A tryptophan set in a loop, with a leucine and a tyrosine for company, is the most distinctive residue of this site on the DUF2846 domain-containing protein from Aquabacterium sp. The binder is a nanobody. Structures and outcomes alike are in silico predictions from a model of the interface, not measurements.

The target sequence, possibly one domain of the protein: MRRLASRTDSGRIVVVRGQWGDLRGVAEPLLGGEPLQQMIPYSAFAVDVPAGRHQLSTGTDSTAATVDVAAGSVVAVELRRRLDTRDAYDVVPLGRQEAQTLMQGIRVLGLFDRTAPAAGGPRL

The starting nanobody: QVQLQESGGGLVQAGGSLRLSCAASGSGFSIIFMGWYRQAPGKEREQVAGILSSGNTNYADSVKGRFTISRDNDTVYLQMNSLKPEDTAVYYCAAAFVSRYNPYRFLVYWGQGTQVTVSS

This is the structural model for those sequences.
């Protein structure tokens, strides 16, 4: 385990792609419009973020989700394939038990860090 | 580099049983998922059963309690019991692989399909 201890001003988002029958190619979630981690089917990753509100999407604005992340907390979301449109995913918040169930047997891609916008550096 | 070889279809009377098998072969890849799909005439292909490399399984509601998916190394089986005429379809094996050398290289292979016909 990489030693990225939880900070008092950060939390963790777990992104899961575990929908049964979804064998399409790579899906790419965006955090505030910036790419996170490309995901193969049946995979997950975690990302540490500053505490607060975050926007997650898959490149279309119709399914973006607001994720409230408290300091020291873990919040899970699923990329759920849409049934009614092209190659798009909804970002669906998961409860704790739903996330635990969905994570069984899931390949973990890694833990990533988006908590430090570089000291003094402009983020924009 | 990756190949799927499936067998086990046929004609069976309602209430009967069949066992499908699908062997995967290839080097340089890890299997992350194997499963069975089916397509009846005039219908869309649907997932019947799937199994992850962890052993975790899932089934379509229409087959729960009647069908069992299992895996032995790189071979997946579908035991189909209490077959009904509505189970008549072409059954396809599918497998998803990730490259050992490039974790973002992802491949899905489909079998040629095997006909299952359940007579009433």
């Amino acid at each position: 385990m990489r030693r990225l201890a939880s900070r008092t001003d950060s939390g963790r988002i777990v992104v899961v792609r575990g929908q049964w029958g979804d064998l399409r190619g790579v899906a790419e979630p965006l955090l505030g419009g910036e790419p996170l981690q490309q995901m193969i089917p049946y995979s997950a990753f975690a990302v540490d973020v500053p505490a607060g509100r975050h926007q997650l999407s898959t490149g279309t604005d119709s399914t973006a989700a607001t994720v409230d992340v408290a300091a020291g907390s873990v919040v899970a979301v699923e990329l759920r394939r849409r049934l009614d449109t092209r190659d798009a995913y909804d970002v669906v918040p998961l409860g704790r038990q739903e996330a635990q169930t969905l994570m069984q047997g899931i390949r973990v891609l890694g833990l990533f860090d988006r908590t430090a916008p570089a000291a003094g550096g402009p983020r924009l | 580099q990756v190949q799927l070889q499936e067998s086990g279809g046929g004609l069976v009377q309602a209430g009967g049983s069949l066992r499908l098998s699908c062997a995967a072969s290839g080097s340089g890849f890890s299997i992350i998922f194997m499963g069975w799909y089916r397509q009846a005439p005039g219908k869309e292909r649907e997932q019947v059963a799937g199994i992850l490399s962890s052993g975790n399984t899932n089934y379509a509601d229409s087959v729960k309690g009647r069908f069992t998916i299992s895996r032995d190394n790189d071979t997946v089986y579908l035991q189909m019991n209490s077959l009904k005429p509505e189970d008549t379809a072409v059954y396809y094996c599918a497998a998803a692989f990730v490259s050992r050398y490039n974790p973002y290289r992802f491949l899905v292979y489909w079998g040629q399909g095997t006909q299952v016909t359940v007579s009433s």

Numbering is sequential along each chain, not by an antibody scheme. At the start, the binder's Phe33, Gln47, Leu52 and Asn58 surround that tryptophan, target Trp20, while CDR3 reaches target Leu23, Gln37, Ile40 and Pro41. All mutations are in the binder. Each variant is built on and compared with the incumbent, the best design so far.

For Tyr104 to Leu, the model predicts essentially unaltered binding. In CDR3, the tyrosine lies against target Gln37 and hydrogen-bonds to it, whereas leucine only grazes target Gln37 and Ile40. The hydrogen bond therefore seems to be worth little here. The starting design remains the incumbent.

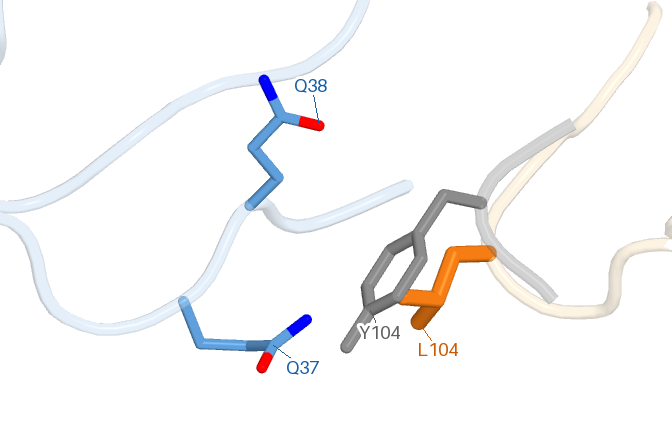
Tyr104 to Leu near target Gln37 and Gln38, with the old side chain gray, the new one orange and target residues blue. Throughout, dashed lines are the polar contacts of just the one model drawn; the text follows the consensus of the predictions, so the two can differ.

With Val108 to Thr in place, the target is predicted to be engaged about as well as by the incumbent. Both side chains at this CDR3 position rest on target Leu23. Threonine has nearly the same branched shape as valine, which may be why its hydroxyl is tolerated. Valine stays.

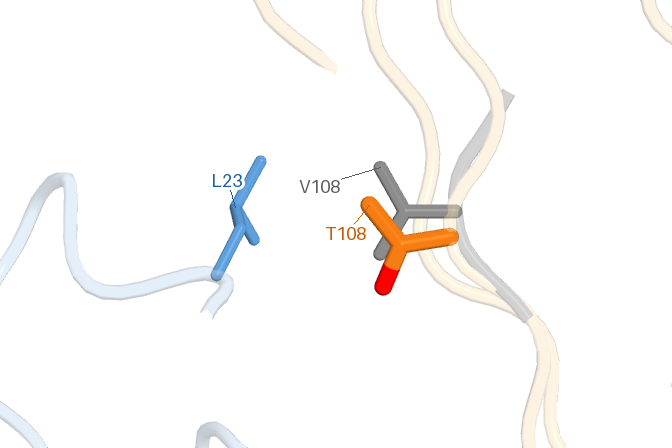
Val108 to Thr beside target Leu23.

The expected effect on affinity of Ser30 to Phe with Ala96 to Val is strongly beneficial. In CDR1, Ser30 has no steady partner, but phenylalanine lies against target Arg107, whose flat, charged group suits an aromatic ring. In CDR3, Val96 extends alanine's light contact with target Leu23 to Ile40, Pro41 and Tyr42. The binder's Trp110 also gains target Leu23, and its Tyr104 gains target Phe112 while losing the hydrogen bond to target Gln37. Neither mutation can be credited alone, and both are carried forward.

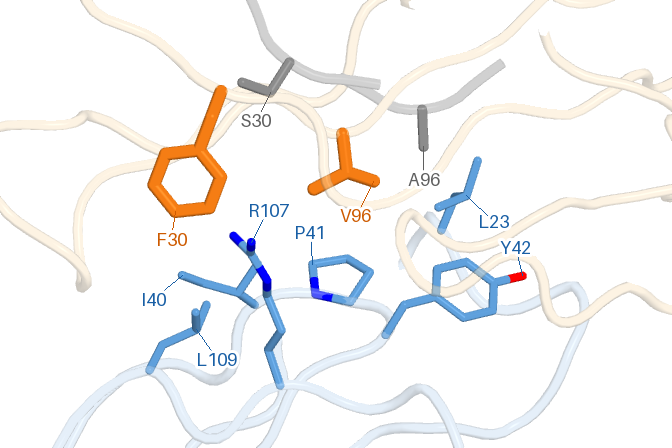
Ala96 to Val and Ser30 to Phe, with target Leu23, Ile40, Pro41, Tyr42 and Arg107.

Together, Phe30 to Trp, Asn58 to Arg and Tyr104 to Asp have a very unfavorable computed effect on binding. The model cannot place this variant reliably, so its contacts are unknown. In the incumbent, Phe30 meets target Arg107, Asn58 in CDR2 meets target Trp20, and Tyr104 lies on target Gln37, Gly110 and Phe112. A carboxylate in that last, partly nonpolar patch is one plausible cost. None of the three is kept.

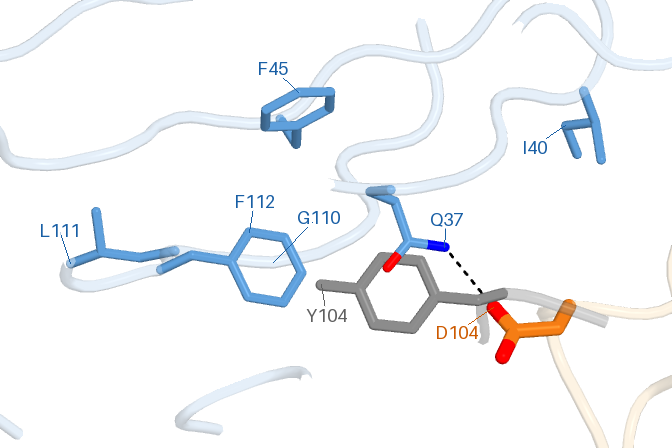
Tyr104 to Asp, with target Gln37, Gly110, Leu111 and Phe112.

In silico, the affinity of the Leu52 to Phe variant declines sharply relative to the incumbent. This CDR2 leucine touches target Trp20, Tyr42 and Gly105, and phenylalanine keeps only the last two. Binder Ser54 also loses target Gly105 and binder Tyr104 loses target Phe112, although CDR3 finds new contacts with target Arg107 and Leu109. Such scattered changes suggest that the larger ring shifts how the nanobody sits. Leucine stays.

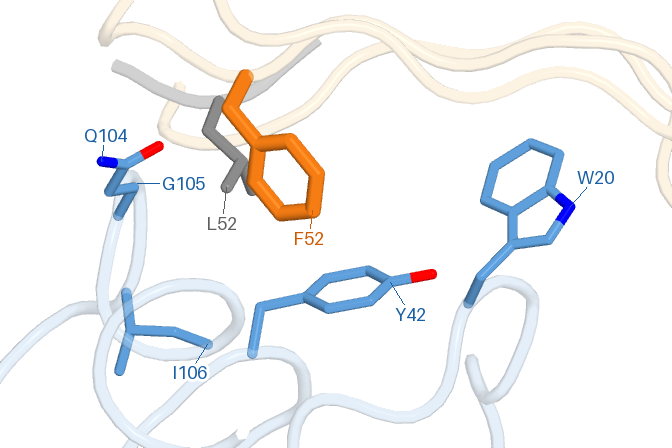
Leu52 to Phe among target Trp20, Tyr42 and Gly105.

For this binder, Val96 to Trp is predicted to hinder binding severely. Valine sits lightly against target Leu23, Ile40, Pro41 and Tyr42, and with tryptophan no dependable complex emerges. The surroundings are hydrophobic, but the space is probably too small for an indole. Valine is retained.

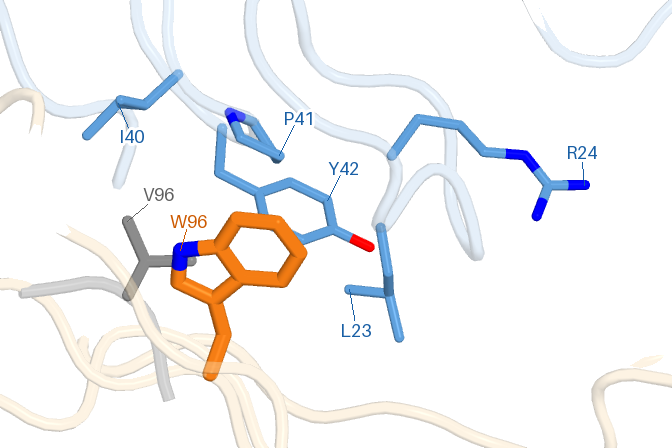
Val96 to Trp, with target Leu23, Ile40, Pro41 and Tyr42.

For Asn58 to Leu with Tyr104 to Gly, the model predicts greatly impaired binding and leaves the pose uncertain. Asn58 had rested on target Trp20. Glycine removes the ring that lay on target Gln37, Gly110 and Phe112, from a residue that also hydrogen-bonded to the backbone of target Leu111, and it may loosen CDR3. The two effects cannot be separated, and both mutations are dropped.

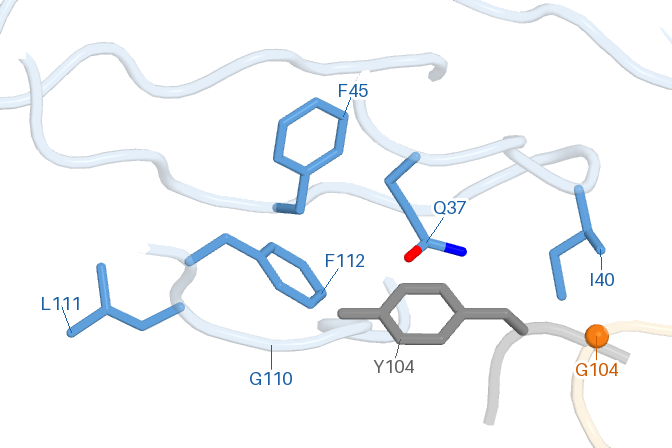
Tyr104 to Gly, with target Gln37, Gly110, Leu111 and Phe112.

With Phe30 to Ser, Phe33 to Lys and Leu52 to Phe in place, modelled engagement of the target is far worse than the incumbent's. No trustworthy pose results. Serine removes the ring that met target Arg107, and lysine puts a charge where CDR1 covered target Trp20, Leu23 and Tyr42. Leu52 to Phe is already damaging alone, so the share of the other two is unclear. The incumbent stands.

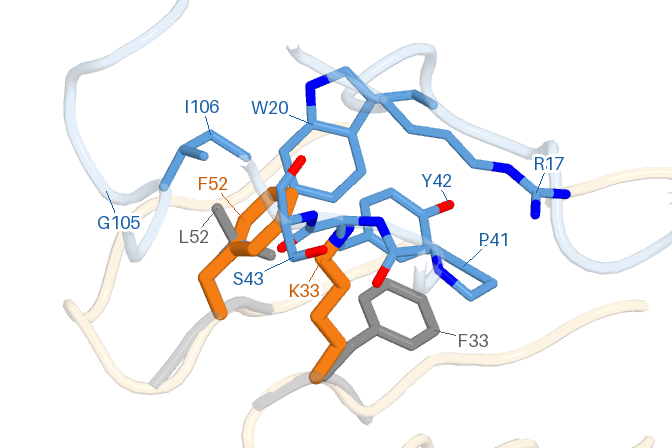
Leu52 to Phe and Phe33 to Lys, laid onto the earlier design's pose, with target Trp20, Tyr42 and Gly105.

No appreciable effect on affinity is expected from Ser53 to Asp. This CDR2 serine has no stable contact, while aspartate forms a salt bridge with target Arg107, and binder Ser54 gains a hydrogen bond to the backbone of target Gly105. The cost of stripping water from the charges may cancel their attraction. Serine stays.

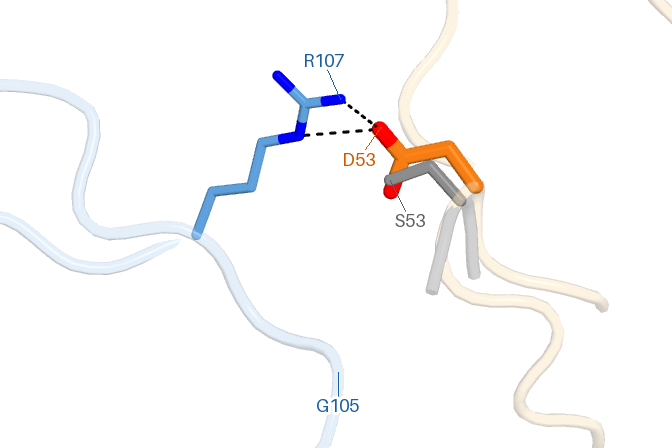
Ser53 to Asp near target Gly105 and Arg107.

The combination of Leu52 to Thr, Asn56 to Thr and Phe106 to Met is computed to be highly unfavorable for binding. In the incumbent, Leu52 lies on target Trp20, Tyr42 and Gly105, Asn56 brushes the same area, and Phe106 in CDR3 covers target Gln38, Ile40 and Pro41. The variant has no reliable placement. Threonine may be too short and polar to stand in for Leu52, but no mutation is isolated, and all are discarded.

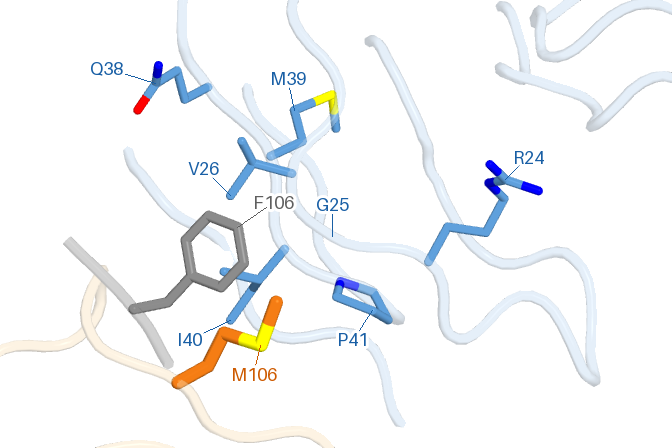
Phe106 to Met, with target Gln38, Met39, Ile40 and Pro41.

In silico, the variant with Phe33 to Trp, Gly50 to Leu and Leu52 to Glu falls far below the incumbent in affinity. All three positions border target Trp20, though Gly50 in CDR2 scarcely reaches it. The model settles on no convincing complex. Crowding by two enlarged side chains and a charge beside the target's aromatic rings are both possible causes. The incumbent is unchanged.

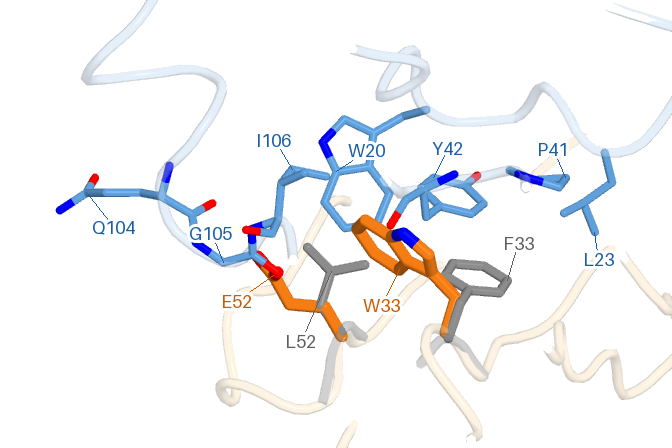
Phe33 to Trp and Leu52 to Glu, laid onto the earlier design's pose, with target Trp20, Leu23 and Tyr42.

For this binder, Ile51 to Leu, Tyr104 to Ile and Val108 to Leu together hinder predicted binding. Position 51 in CDR2 still skims target Trp20, and position 108 still rests on target Leu23. Ile104, however, trades the tyrosine's close packing and hydrogen bond for glancing contacts with target Gln37, Ile40 and Leu109, and binder Gln47 loses target Trp20. These losses may outweigh new CDR3 contacts with target Gly25 and Arg107. The variant is set aside.

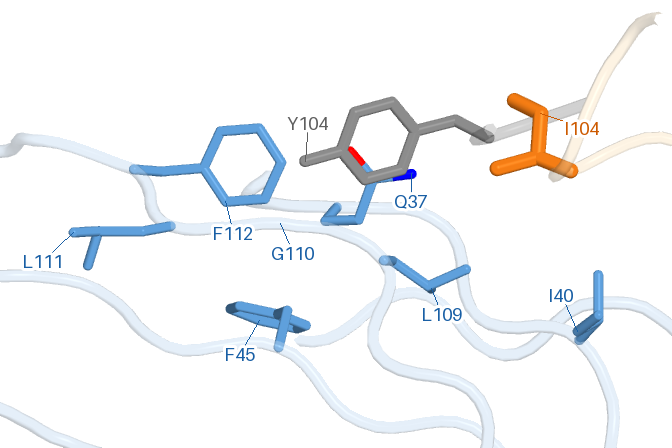
Tyr104 to Ile, with target Gln37, Ile40, Leu109 and Phe112.

For Gly50 to Met, the model predicts improved binding. Where glycine hardly reaches target Trp20, methionine lies against both Trp20 and target Tyr42. It appears to take over the tryptophan from binder Phe33 and Leu52, which both lose that contact. A flexible, sulfur-containing chain suits aromatic faces and probably fills a gap. The earlier leucine here came with two other mutations, so it did not show that the position must stay small. Met50 joins the incumbent.

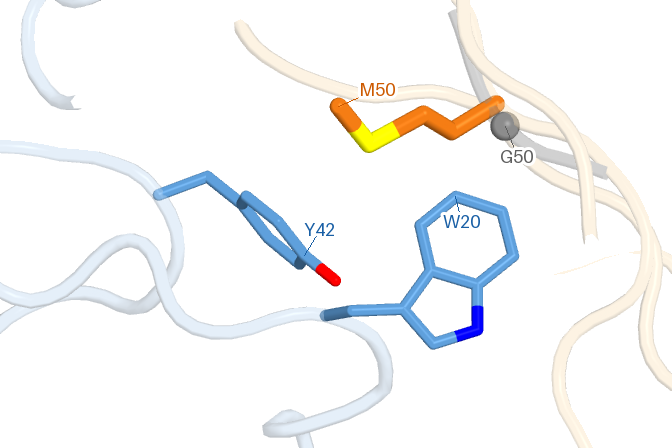
Gly50 to Met beside target Trp20 and Tyr42.

With Phe30 to Asp in place, the target is predicted to be engaged less well than by the incumbent. Phe30 now makes only light contact with target Arg107, and aspartate does the same, forming no salt bridge despite its complementary charge. The contacts do not explain the decline. Phenylalanine is kept.

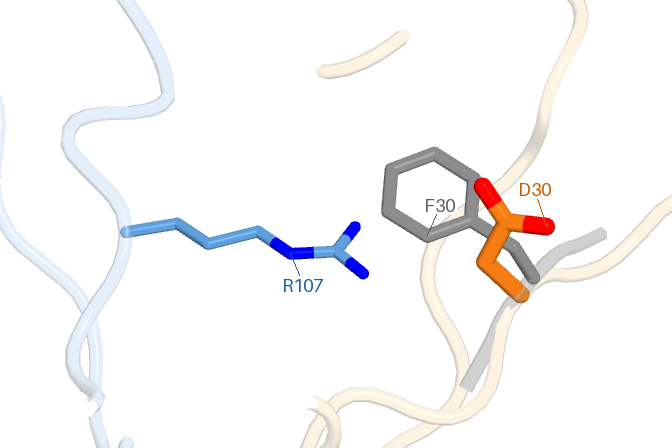
Phe30 to Asp near target Arg107.

The expected effect on affinity of Phe33 to Tyr, Tyr104 to Leu and Phe106 to Gly is beneficial. Tyr33 keeps the ring contacts with target Leu23 and Tyr42. Leu104 stays against target Gln37 and Phe112, giving up target Gly110 and Leu111 but gaining a backbone hydrogen bond to Gln37. Gly106 abandons a broad contact with target Gln38 through Pro41 and only grazes Ile40. In the framework, binder Tyr37 replaces Gln47 as hydrogen-bond partner to the backbone of target Gly21. Removing a bulky ring may let CDR3 settle better, though no mutation is isolated. All three are carried forward.

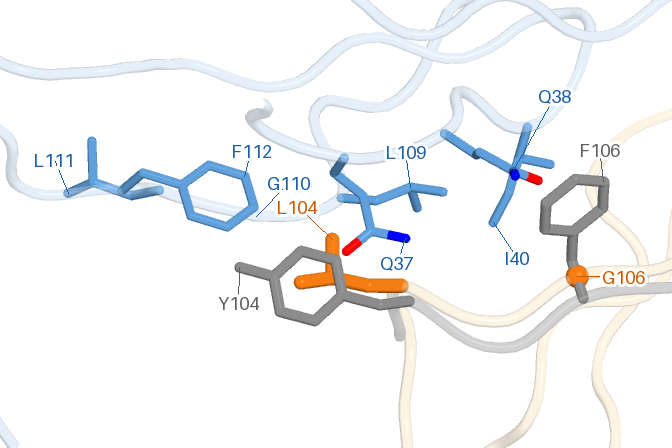
Tyr104 to Leu and Phe106 to Gly, with target Gln37, Ile40 and Phe112.

Phe30 to Ser paired with Gly106 to Phe has a strongly unfavorable computed effect on binding. Serine keeps only a faint touch on target Arg107. The restored Phe106 lies on target Val26, Ile40 and Pro41, but binder Val98 leaves target Ile40 and Leu109 for Arg107, and binder Leu104 loses target Phe112. The ring may displace better CDR3 packing, although the loss of Phe30 could matter as much. Neither reversal is kept.

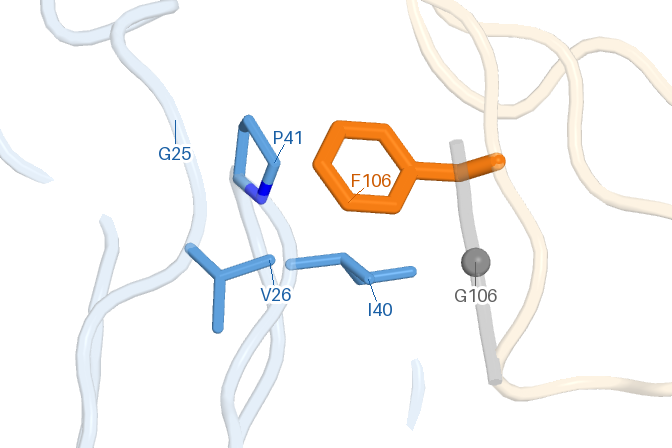
Gly106 to Phe, with target Gly25, Val26, Ile40 and Pro41.

In silico, the affinity of the Asn58 to Arg variant is on par with the incumbent's. Either side chain rests on target Trp20, and arginine gains no further partner. This tolerance hints that the earlier decline involving Arg58 came from its companion mutations, though the background differs. Asparagine stays.

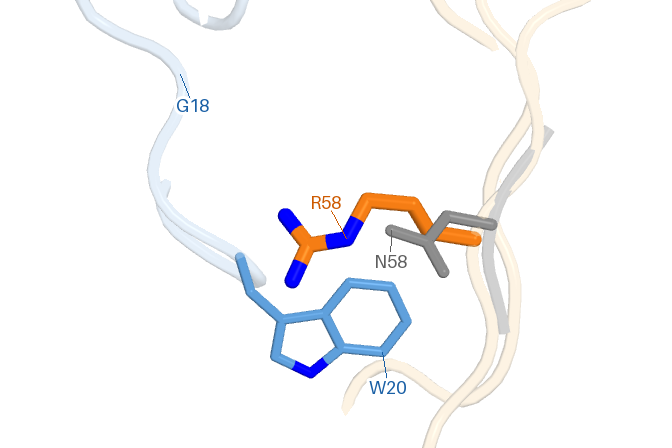
Asn58 to Arg near target Gly18 and Trp20.

For the present incumbent, Ser53 to Asp is predicted to be binding-neutral. A slight contact with target Arg107 becomes a salt bridge, and binder Ser54 regains its hydrogen bond to the backbone of target Gly105. As before, these polar contacts seem to bring no net gain, and the mutation is not adopted.

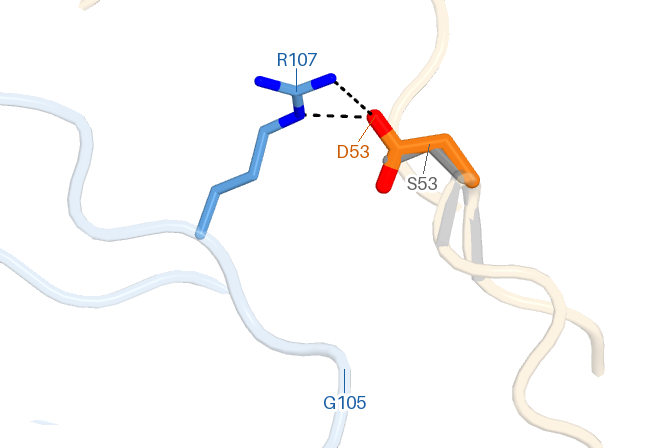
Ser53 to Asp, with target Gly105 and Arg107.

The best design overall carries Ser30 to Phe, Phe33 to Tyr, Gly50 to Met, Ala96 to Val, Tyr104 to Leu and Phe106 to Gly. It is predicted to bind far better than the start, with a confidently modelled interface.

Its sequence: QVQLQESGGGLVQAGGSLRLSCAASGSGFFIIYMGWYRQAPGKEREQVAMILSSGNTNYADSVKGRFTISRDNDTVYLQMNSLKPEDTAVYYCAAVFVSRYNPLRGLVYWGQGTQVTVSS

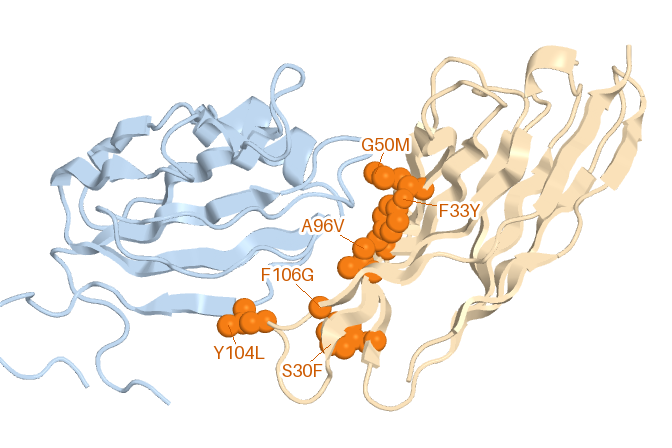
The whole final complex, with the target pale blue, the binder pale orange and side chains that differ from the start as orange spheres.

The predictions favor a binder that covers target Trp20, Leu23 and Tyr42 with well-fitted, mostly nonpolar side chains. On the binder, that means methionine at 50, leucine at 52, phenylalanine or tyrosine at 33, and a compact valine at 96 against target Pro41. Framework Tyr37, Gln47 and Trp110 complete this core, adding packing and hydrogen bonds to target Gly21 and Tyr42. Binder position 58 tolerates asparagine or arginine, and 108 valine or threonine.

Around the core, the predictions favor phenylalanine at 30 beside target Arg107, and a CDR3 that puts Val98 on target Ile40 and Leu109 and Leu104 on target Gln37 and Phe112. Glycine at 106 belongs to that arrangement, although its support comes only from combined mutations.

They argue against phenylalanine at 52, tryptophan at 96 and aspartate at 30, each unfavorable alone. With less certainty, they also disfavor charges at 33, 52 or 104, and glycine at 104. A salt bridge from position 53 to target Arg107 brings no predicted advantage, which suggests that fit matters more at this site than added polar contacts.